# Shaping a nanobody against a probable Fe(2+)-trafficking protein

The target is a probable Fe(2+)-trafficking protein from Stutzerimonas stutzeri. The binding site spans a proline-rich loop, a helical surface and a loop bearing adjacent methionines.

Target sequence: MTRTVNCRKYNQELPGLERPPFPGQKGEDIYNNISRQAWDDWQKHQTMLINERRLNMMNAEDRKFLQGEMDKFFSGEDYAKAEGYVPPSE

Starting nanobody (VHH): QVQLQESGGGLVQPGGSLRLSCAASGFDFDRYWMYWVRQAPEKGLEWVSTIGSHGDTAYYKDSVKGRFTVSRDNAKNTLYLQMNSLKPEDAAQYYCARLDHYDTSDDELQYRGQGTQVTVSS

Here is the predicted structure of the unmutated complex.
Amino acid sequence: MTRTVNCRKYNQELPGLERPPFPGQKGEDIYNNISRQAWDDWQKHQTMLINERRLNMMNAEDRKFLQGEMDKFFSGEDYAKAEGYVPPSE
Amino acid sequence: QVQLQESGGGLVQPGGSLRLSCAASGFDFDRYWMYWVRQAPEKGLEWVSTIGSHGDTAYYKDSVKGRFTVSRDNAKNTLYLQMNSLKPEDAAQYYCARLDHYDTSDDELQYRGQGTQVTVSS
Repeated sequence: MTRTVNCRKYNQELPGLERPPFPGQKGEDIYNNISRQAWDDWQKHQTMLINERRLNMMNAEDRKFLQGEMDKFFSGEDYAKAEGYVPPSE
Repeated sequence: QVQLQESGGGLVQPGGSLRLSCAASGFDFDRYWMYWVRQAPEKGLEWVSTIGSHGDTAYYKDSVKGRFTVSRDNAKNTLYLQMNSLKPEDAAQYYCARLDHYDTSDDELQYRGQGTQVTVSS
């Protein structure tokens, strides 16, 4: 059965992830507090940031930027957006 | 212990195709983002492509977008790079690598294999 969490981003009980999305304390925090929908929305936003800002995924500062943007995204603070972002068609 | 082994390189003509494979063992492959990087003679290591741990998100260096496709099979612990429309500038030693996407304290590759050579000649 699908587990639910009280999603920090959307402030309601929503279906959660089946497992932590990555190892470590931050992965566990997301598993316990972020819904699948919010995680998927972050993935789309992260894809936009990587492509529009042409980030180098080998570069630790670029990954640090993405982690900071993830924290803002889930907390409701202002977060970076790219001009001309268009969500992928599914 | 972490092991990564690349294969599938070779000699091709411009416009040709190759499919690289990377066999992984010694770690929980399906928890890590994986990377393809390459090194041409007398050049530094260059990022080529990255794929998320579930395989549903992929990122590419601008010069390979539309020509290269990264994929993974987590049941087989294998990473792939399909390279189409190869150009002379793609000639390099190609490595698969594990780098923790969400660990921002270190920008060195934690692990990579011995590499596989891609040569593009007329």

Every structure and outcome here reflects how a prediction model sees the interface, and none is a laboratory measurement. Numbering runs sequentially along each chain, without an antibody scheme. Target residues are marked as such, and all others are the nanobody's. Each candidate is built on and compared with the template, meaning the best design so far.

## CDR3 against the helices

With Y102Q/T104Y, predicted affinity falls. In the starting design, Tyr102 rests against the target's Phe22 and Met70 and has a backbone hydrogen bond with target Gln67, while Thr104 lies against target Arg63 and Lys64. The candidate cannot be placed reliably, so its contacts offer no explanation.

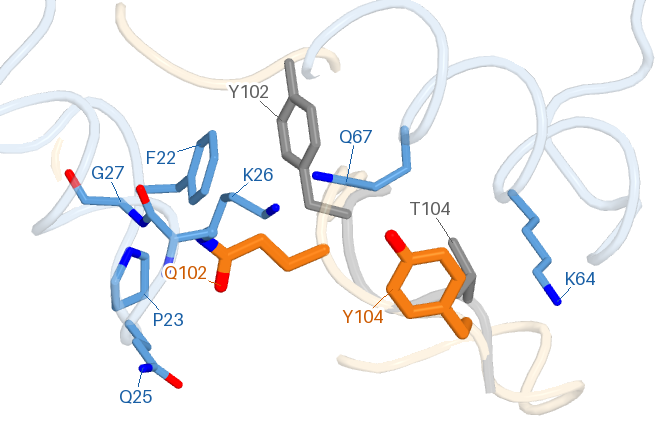
Y102Q/T104Y near target Phe22, Lys64 and Gln67, with old side chains in gray, new ones in orange and target residues in blue. Dashes in these pictures mark polar contacts in a single prediction; the description keeps to bonds found in a majority of the models.

H101A/Y102A is predicted to diminish binding. Alanine can reproduce neither the hydrogen bond from His101 to target Gln46 nor the aromatic packing of Tyr102. That loss is a plausible cause, though the candidate's binding geometry is uncertain.

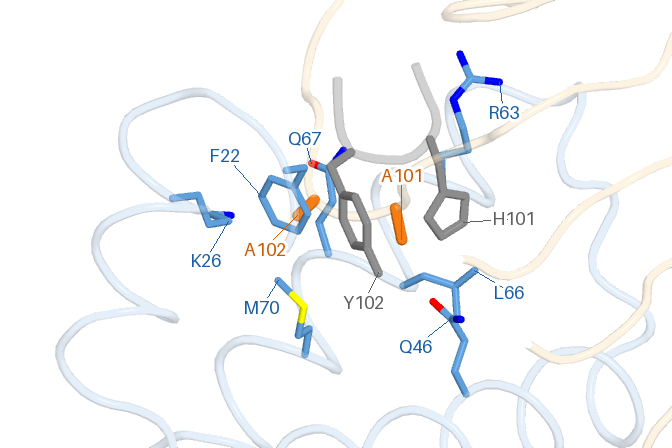
H101A/Y102A beside target Phe22, Gln46, Gln67 and Met70.

## CDR1 and CDR2 at the proline-rich loop

F29I/H54Y is expected to be a stronger binder and becomes the template. His54 in CDR2 hydrogen-bonds to target Arg19, whereas Tyr54 bonds to that residue's backbone and nestles against target Leu17, Arg19 and Pro21. The larger ring may cover this loop's nonpolar surface well enough to offset losses elsewhere: the Asp30 salt bridge to target Arg19 and the Thr104 contact with target Lys64. Position 29 has no lasting target contact either way, but it could contribute through the shape of CDR1.

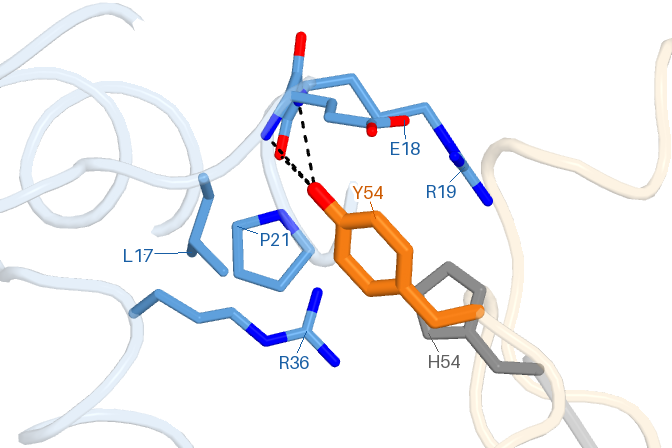
H54Y among target Leu17, Glu18, Arg19 and Pro21.

For R31I/W33M/Y54N, predicted affinity falls sharply. In the template, Arg31 only grazes target Phe22 and Pro23, and Trp33 brushes the same loop and the neighboring helix. No dependable pose emerges for the candidate. Removing the Tyr54 ring is one suspect, but the CDR1 replacements may matter too.

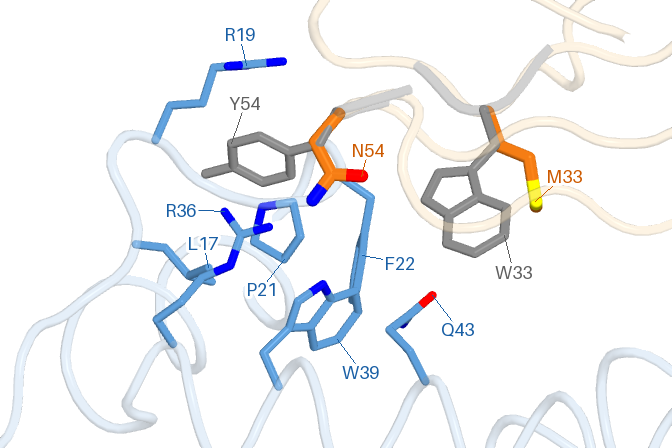
Y54N and W33M, with the variant laid onto the earlier design's pose, near target Arg19, Pro21, Phe22 and Trp39.

## CDR3 and CDR2 across the helical surface

L99E/D100W/Y102G gives a weaker predicted binder. Glu99 lies against target Arg63 as Leu99 does, with no salt bridge despite the opposite charges. Trp100 loses the faint contact that Asp100 has with that arginine. Gly102 gives up everything the tyrosine does in this template: packing with target Phe22, Trp39 and Met70, and hydrogen bonds to target Trp42 and Gln46. Nothing appears to compensate.

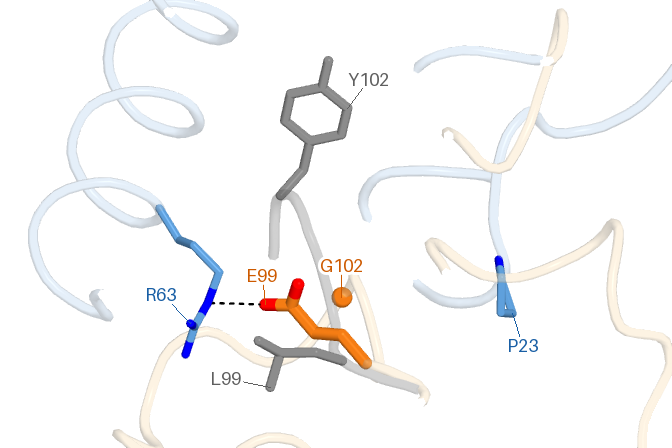
Y102G and L99E, with the old binder laid onto the new pose, near target Pro23 and Arg63.

G52F/Y102V/D106H is predicted to boost binding, and all three replacements carry forward. Where Gly52 has no stable contact, Phe52 reaches target Gln46, Ile50 and Met57, a largely nonpolar patch suited to an aromatic ring. Val102 retains only the contact with target Phe22. His106 forms a backbone hydrogen bond with target Arg63, which Asp106 merely skims.

The nanobody also shifts. Trp33 meets target Arg63, Tyr35 meets target Met58, and Tyr54 gains a backbone hydrogen bond with target Trp39. Meanwhile, Asp30 loses its backbone bond with target Arg19, and framework Leu45 and Trp47 leave target Met58 and Asn56, respectively. Phe52 may make up for the smaller residue at 102, but no candidate separates these replacements.

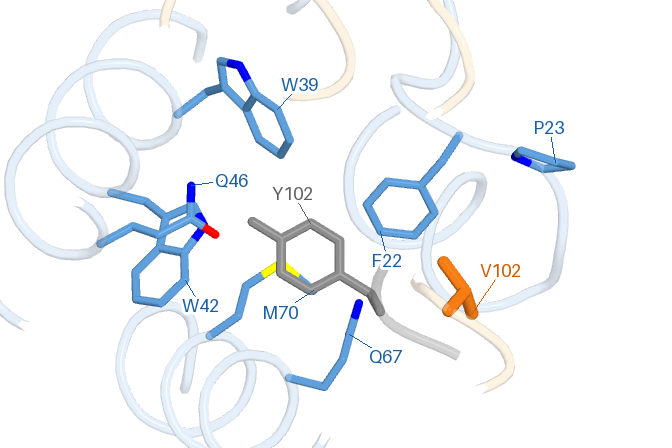
Y102V with target Phe22, Trp39, Trp42, Gln46 and Met70.

T104V lowers predicted affinity. Valine sits against target Arg63 and Lys64 just as threonine does. Elsewhere, Val102 gains a backbone hydrogen bond with target Gln67, but Tyr54 loses its bond with target Trp39 and Thr57 parts from target Gln43. A hydroxyl may suit these charged surroundings better than a methyl group.

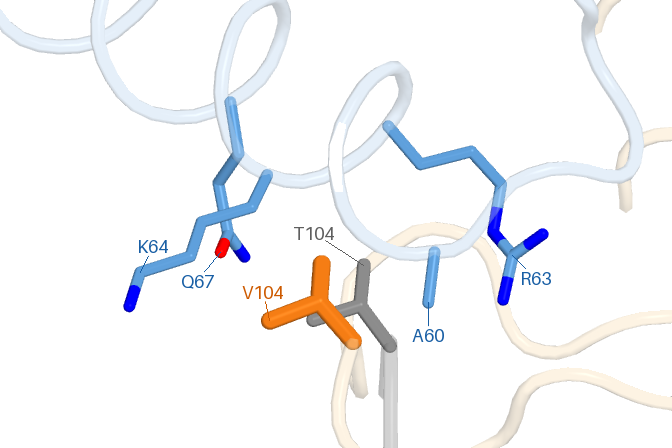
T104V next to target Ala60, Arg63, Lys64 and Gln67.

## CDR1 beside target Pro23

The Y32R candidate is expected to bind more weakly. Both side chains lean on target Pro23. Arg31 gains a hydrogen bond to the backbone of target Phe22, Trp33 picks up target Met57 and Leu66, and Thr104 leaves target Arg63. These changes do not readily explain the result, although aromatic rings generally pair well with proline.

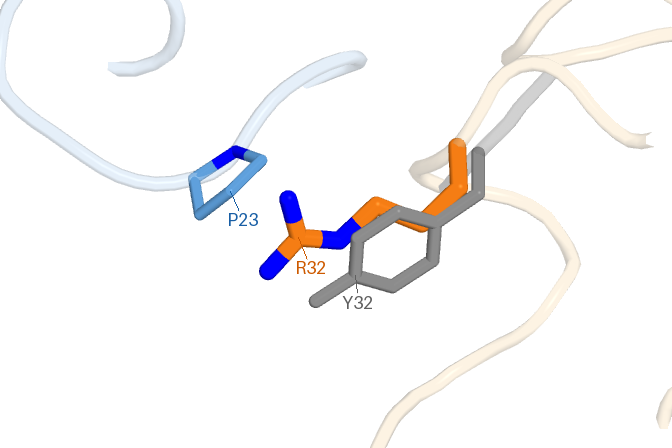
Y32R beside target Pro23.

With R31K, computed affinity falls. Arginine covers target Phe22 and Pro23, but lysine keeps only the phenylalanine, and the backbone bond between Tyr54 and target Trp39 disappears. Since the charge is unchanged, the broad, flat end of arginine may be what fits here.

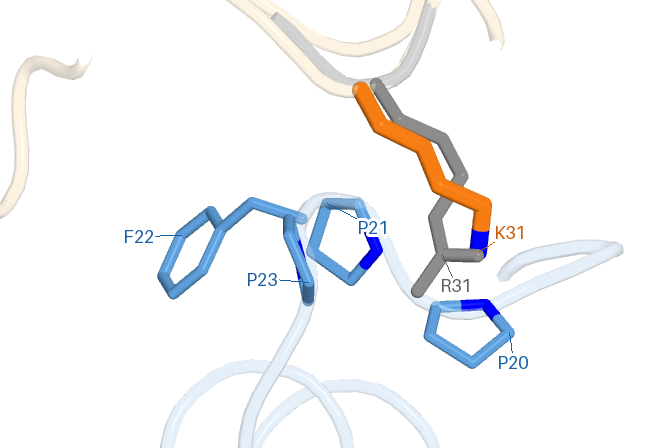
R31K along target Pro20, Pro21, Phe22 and Pro23.

## Around target Gln43, Trp39 and Arg63

T57N raises predicted affinity and joins the template. Thr57 in CDR2 simply touches target Gln43, while Asn57 keeps that contact and adds a hydrogen bond. Amides can both donate and accept hydrogen bonds, making asparagine a natural partner for glutamine. This replacement comes alone, so the gain belongs to it, probably through the new bond.

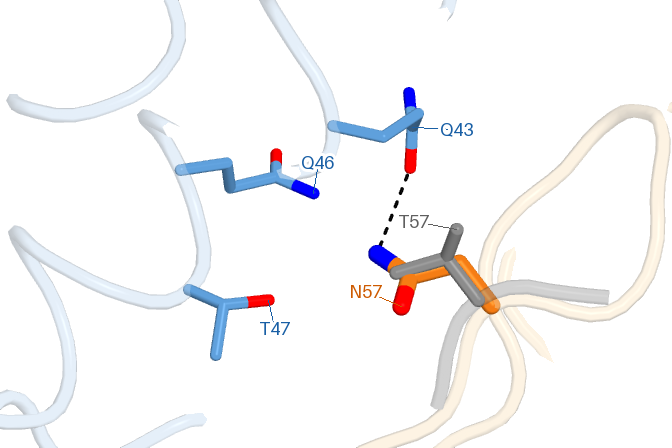
T57N facing target Gln43, Gln46 and Thr47.

When T104V is tried on this template, predicted affinity falls steeply. Thr104 now only brushes target Ala60 and Lys64. Valine settles against target Arg63 and Lys64, but Asn57 loses its packing with target Gln43. Closer contact in CDR3 may come at the expense of the fit in CDR2.

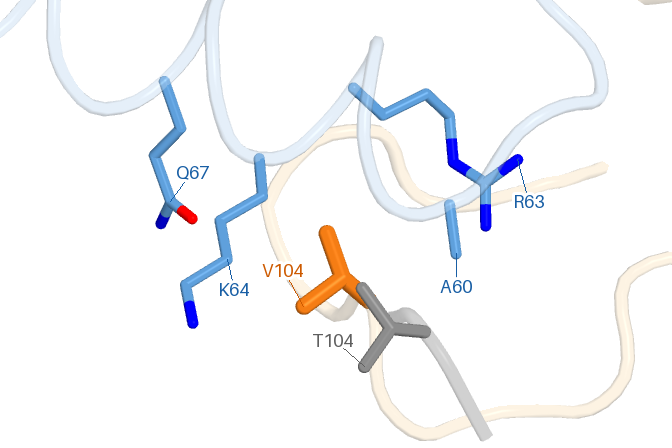
T104V with target Ala60, Arg63, Lys64 and Gln67.

Y32A/Y35S/S53W is expected to be a much weaker binder. Ala32 no longer reaches target Pro23. Ser35 loses the tyrosine's packing with target Met57 and Met58, along with its hydrogen bond to the former's backbone. Trp53 contacts target Pro21, Phe22 and Trp39, but sacrifices the serine's bond to the backbone of that proline. Tyr59 also detaches from target Asn51. The added bulk apparently cannot repay such widespread losses.

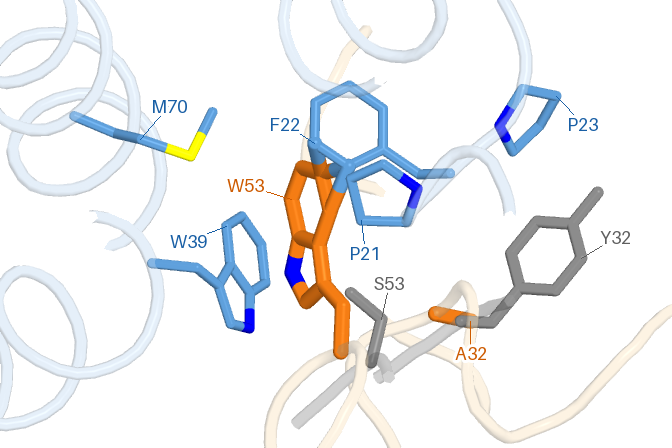
S53W and Y32A near target Pro21, Phe22, Pro23 and Trp39.

G55N is predicted to diminish binding greatly. Gly55 makes no lasting target contact, whereas Asn55 hydrogen-bonds to target Trp39, and framework Asp62 gains a salt bridge with target Arg54. However, packing is lost between Trp33 and target Arg63, Phe52 and target Met57, and Asn57 and target Gln43. Glycine may allow a CDR2 turn or a close approach that a side chain disturbs.

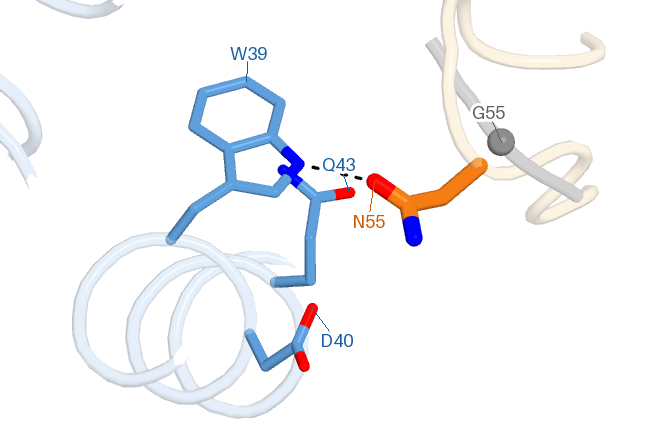
G55N beside target Trp39, Asp40 and Gln43.

Combined as G55N/T104V, these replacements give a far weaker predicted binder. Asn55 again bonds to target Trp39, and position 104 still touches the target only lightly. Leu45, Trp47 and Tyr59 gain contacts with target Met58, Asn56 and Thr47, respectively. Yet Trp33 and Asn57 lose the same packing as with G55N alone, and Tyr35 leaves target Met58. The repeated losses suggest a shared disturbance from position 55.

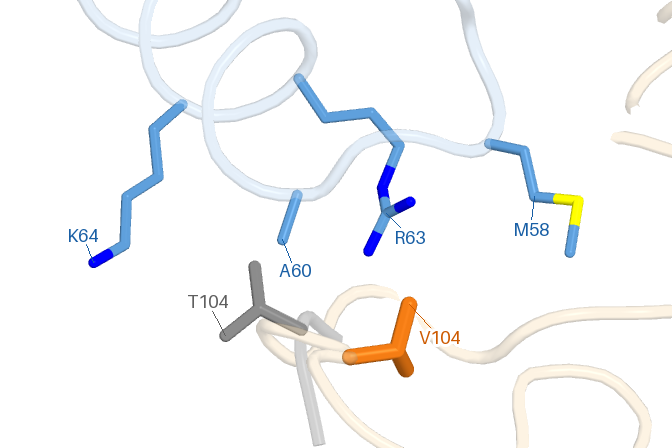
T104V near target Met58, Ala60, Arg63 and Lys64.

Predicted affinity falls with D56G. Asp56 has no persistent target contact, and glycine just grazes target Gln43. Asn57 loses both its bond and its packing with that glutamine, and Tyr59 loses its hydrogen bond to target Asn51. New contacts from Trp47, Phe52 and Tyr54 to target Asn56, Leu66 and Glu18, respectively, seem insufficient. Asp56 may help by holding its neighbor in position.

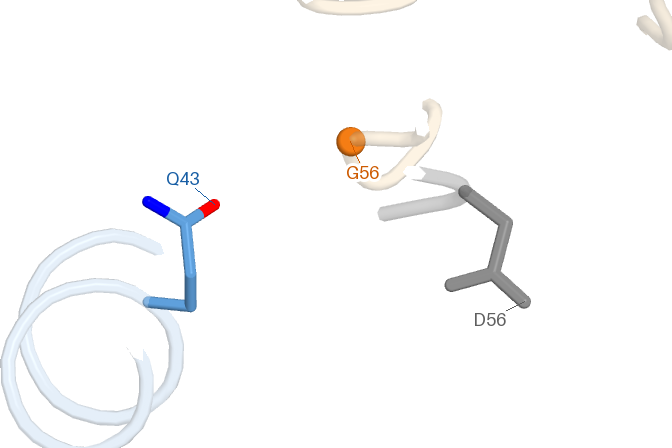
D56G next to target Gln43.

## The loop around target Arg19

R31D/S53P is expected to weaken binding. Arg31 lies against target Arg19 and Pro23, bringing positive charges close together. Asp31 turns that repulsion into a salt bridge and keeps the proline contact. Pro53 touches target Phe22 but cannot donate the serine's hydrogen bond to the backbone of target Pro21. Tyr32 also leaves target Pro23, although Asp30 and Tyr54 gain bonds with target Arg19 and Arg36, respectively. A poorer loop fit may outweigh the better charge pairing.

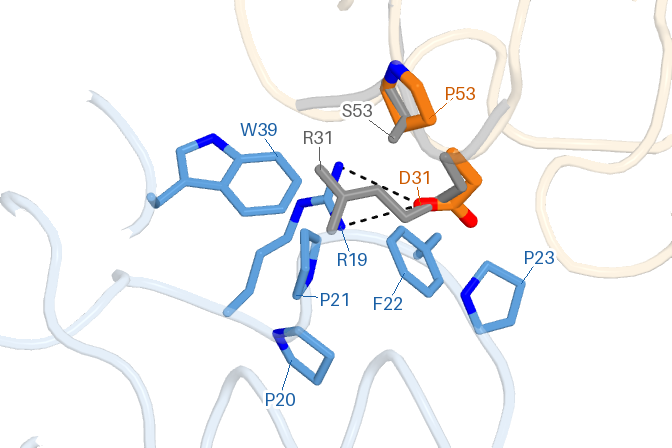
R31D/S53P by target Arg19, Pro21, Phe22 and Pro23.

R31D/Y32D/Y35L brings a large fall in predicted affinity. Asp31 again pairs with target Arg19, and Asp30 and Tyr54 again gain hydrogen bonds. However, Asp32 loses target Pro23, and Leu35 only skims target Met58, giving up the tyrosine's bond and packing at target Met57. Both candidates that remove Tyr32 and Tyr35 fare far worse, suggesting that one or both rings matter.

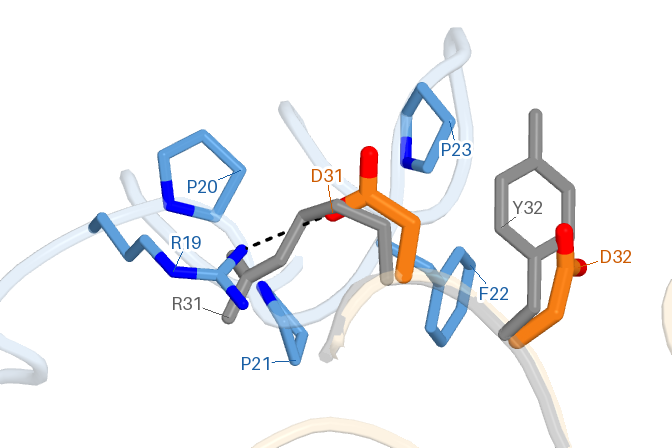
R31D and Y32D along target Arg19, Pro21, Phe22 and Pro23.

## The interface as a whole

The best design carries F29I/G52F/H54Y/T57N/Y102V/D106H. It is expected to be a much stronger binder than the starting nanobody, and its interface is modelled with confidence.

Final sequence: QVQLQESGGGLVQPGGSLRLSCAASGFDIDRYWMYWVRQAPEKGLEWVSTIFSYGDNAYYKDSVKGRFTVSRDNAKNTLYLQMNSLKPEDAAQYYCARLDHVDTSHDELQYRGQGTQVTVSS

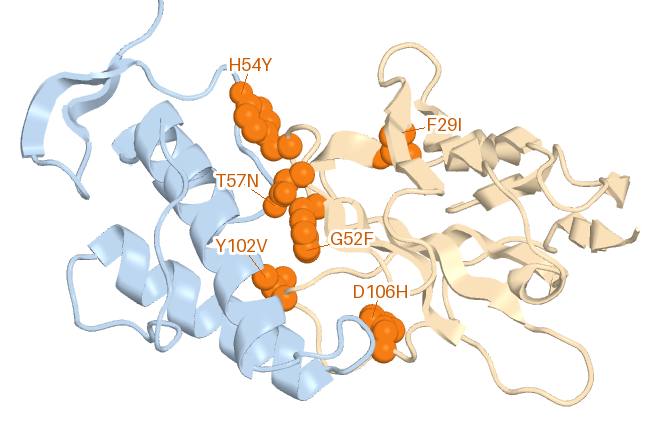
The whole final complex, with the target in pale blue, the nanobody in pale orange and side chains that differ from the start as orange spheres.

The predictions favor aromatic packing across the site, supported by well-placed hydrogen bonds. At the proline-rich loop, that means Tyr54 over target Leu17, Arg19 and Pro21, Tyr32 and Arg31 against target Pro23, and a small hydrogen-bond donor at 53. On the helices, they favor Phe52 and Tyr59 around target Ile50, Trp33 against target Arg63, and an amide at 57 facing target Gln43. The target's Met57 and Met58 are covered by Tyr35 and the hydrophobic framework residues Val37 and Trp47. In CDR3, His101 meets target Phe22, and valine is acceptable at 102 alongside Phe52 and His106.

The predictions also favor keeping Gly55, Asp56 and Thr104, although these make little direct contact. They argue against stripping the CDR1 aromatics, and against adding a salt bridge or hydrogen bond at the cost of existing packing.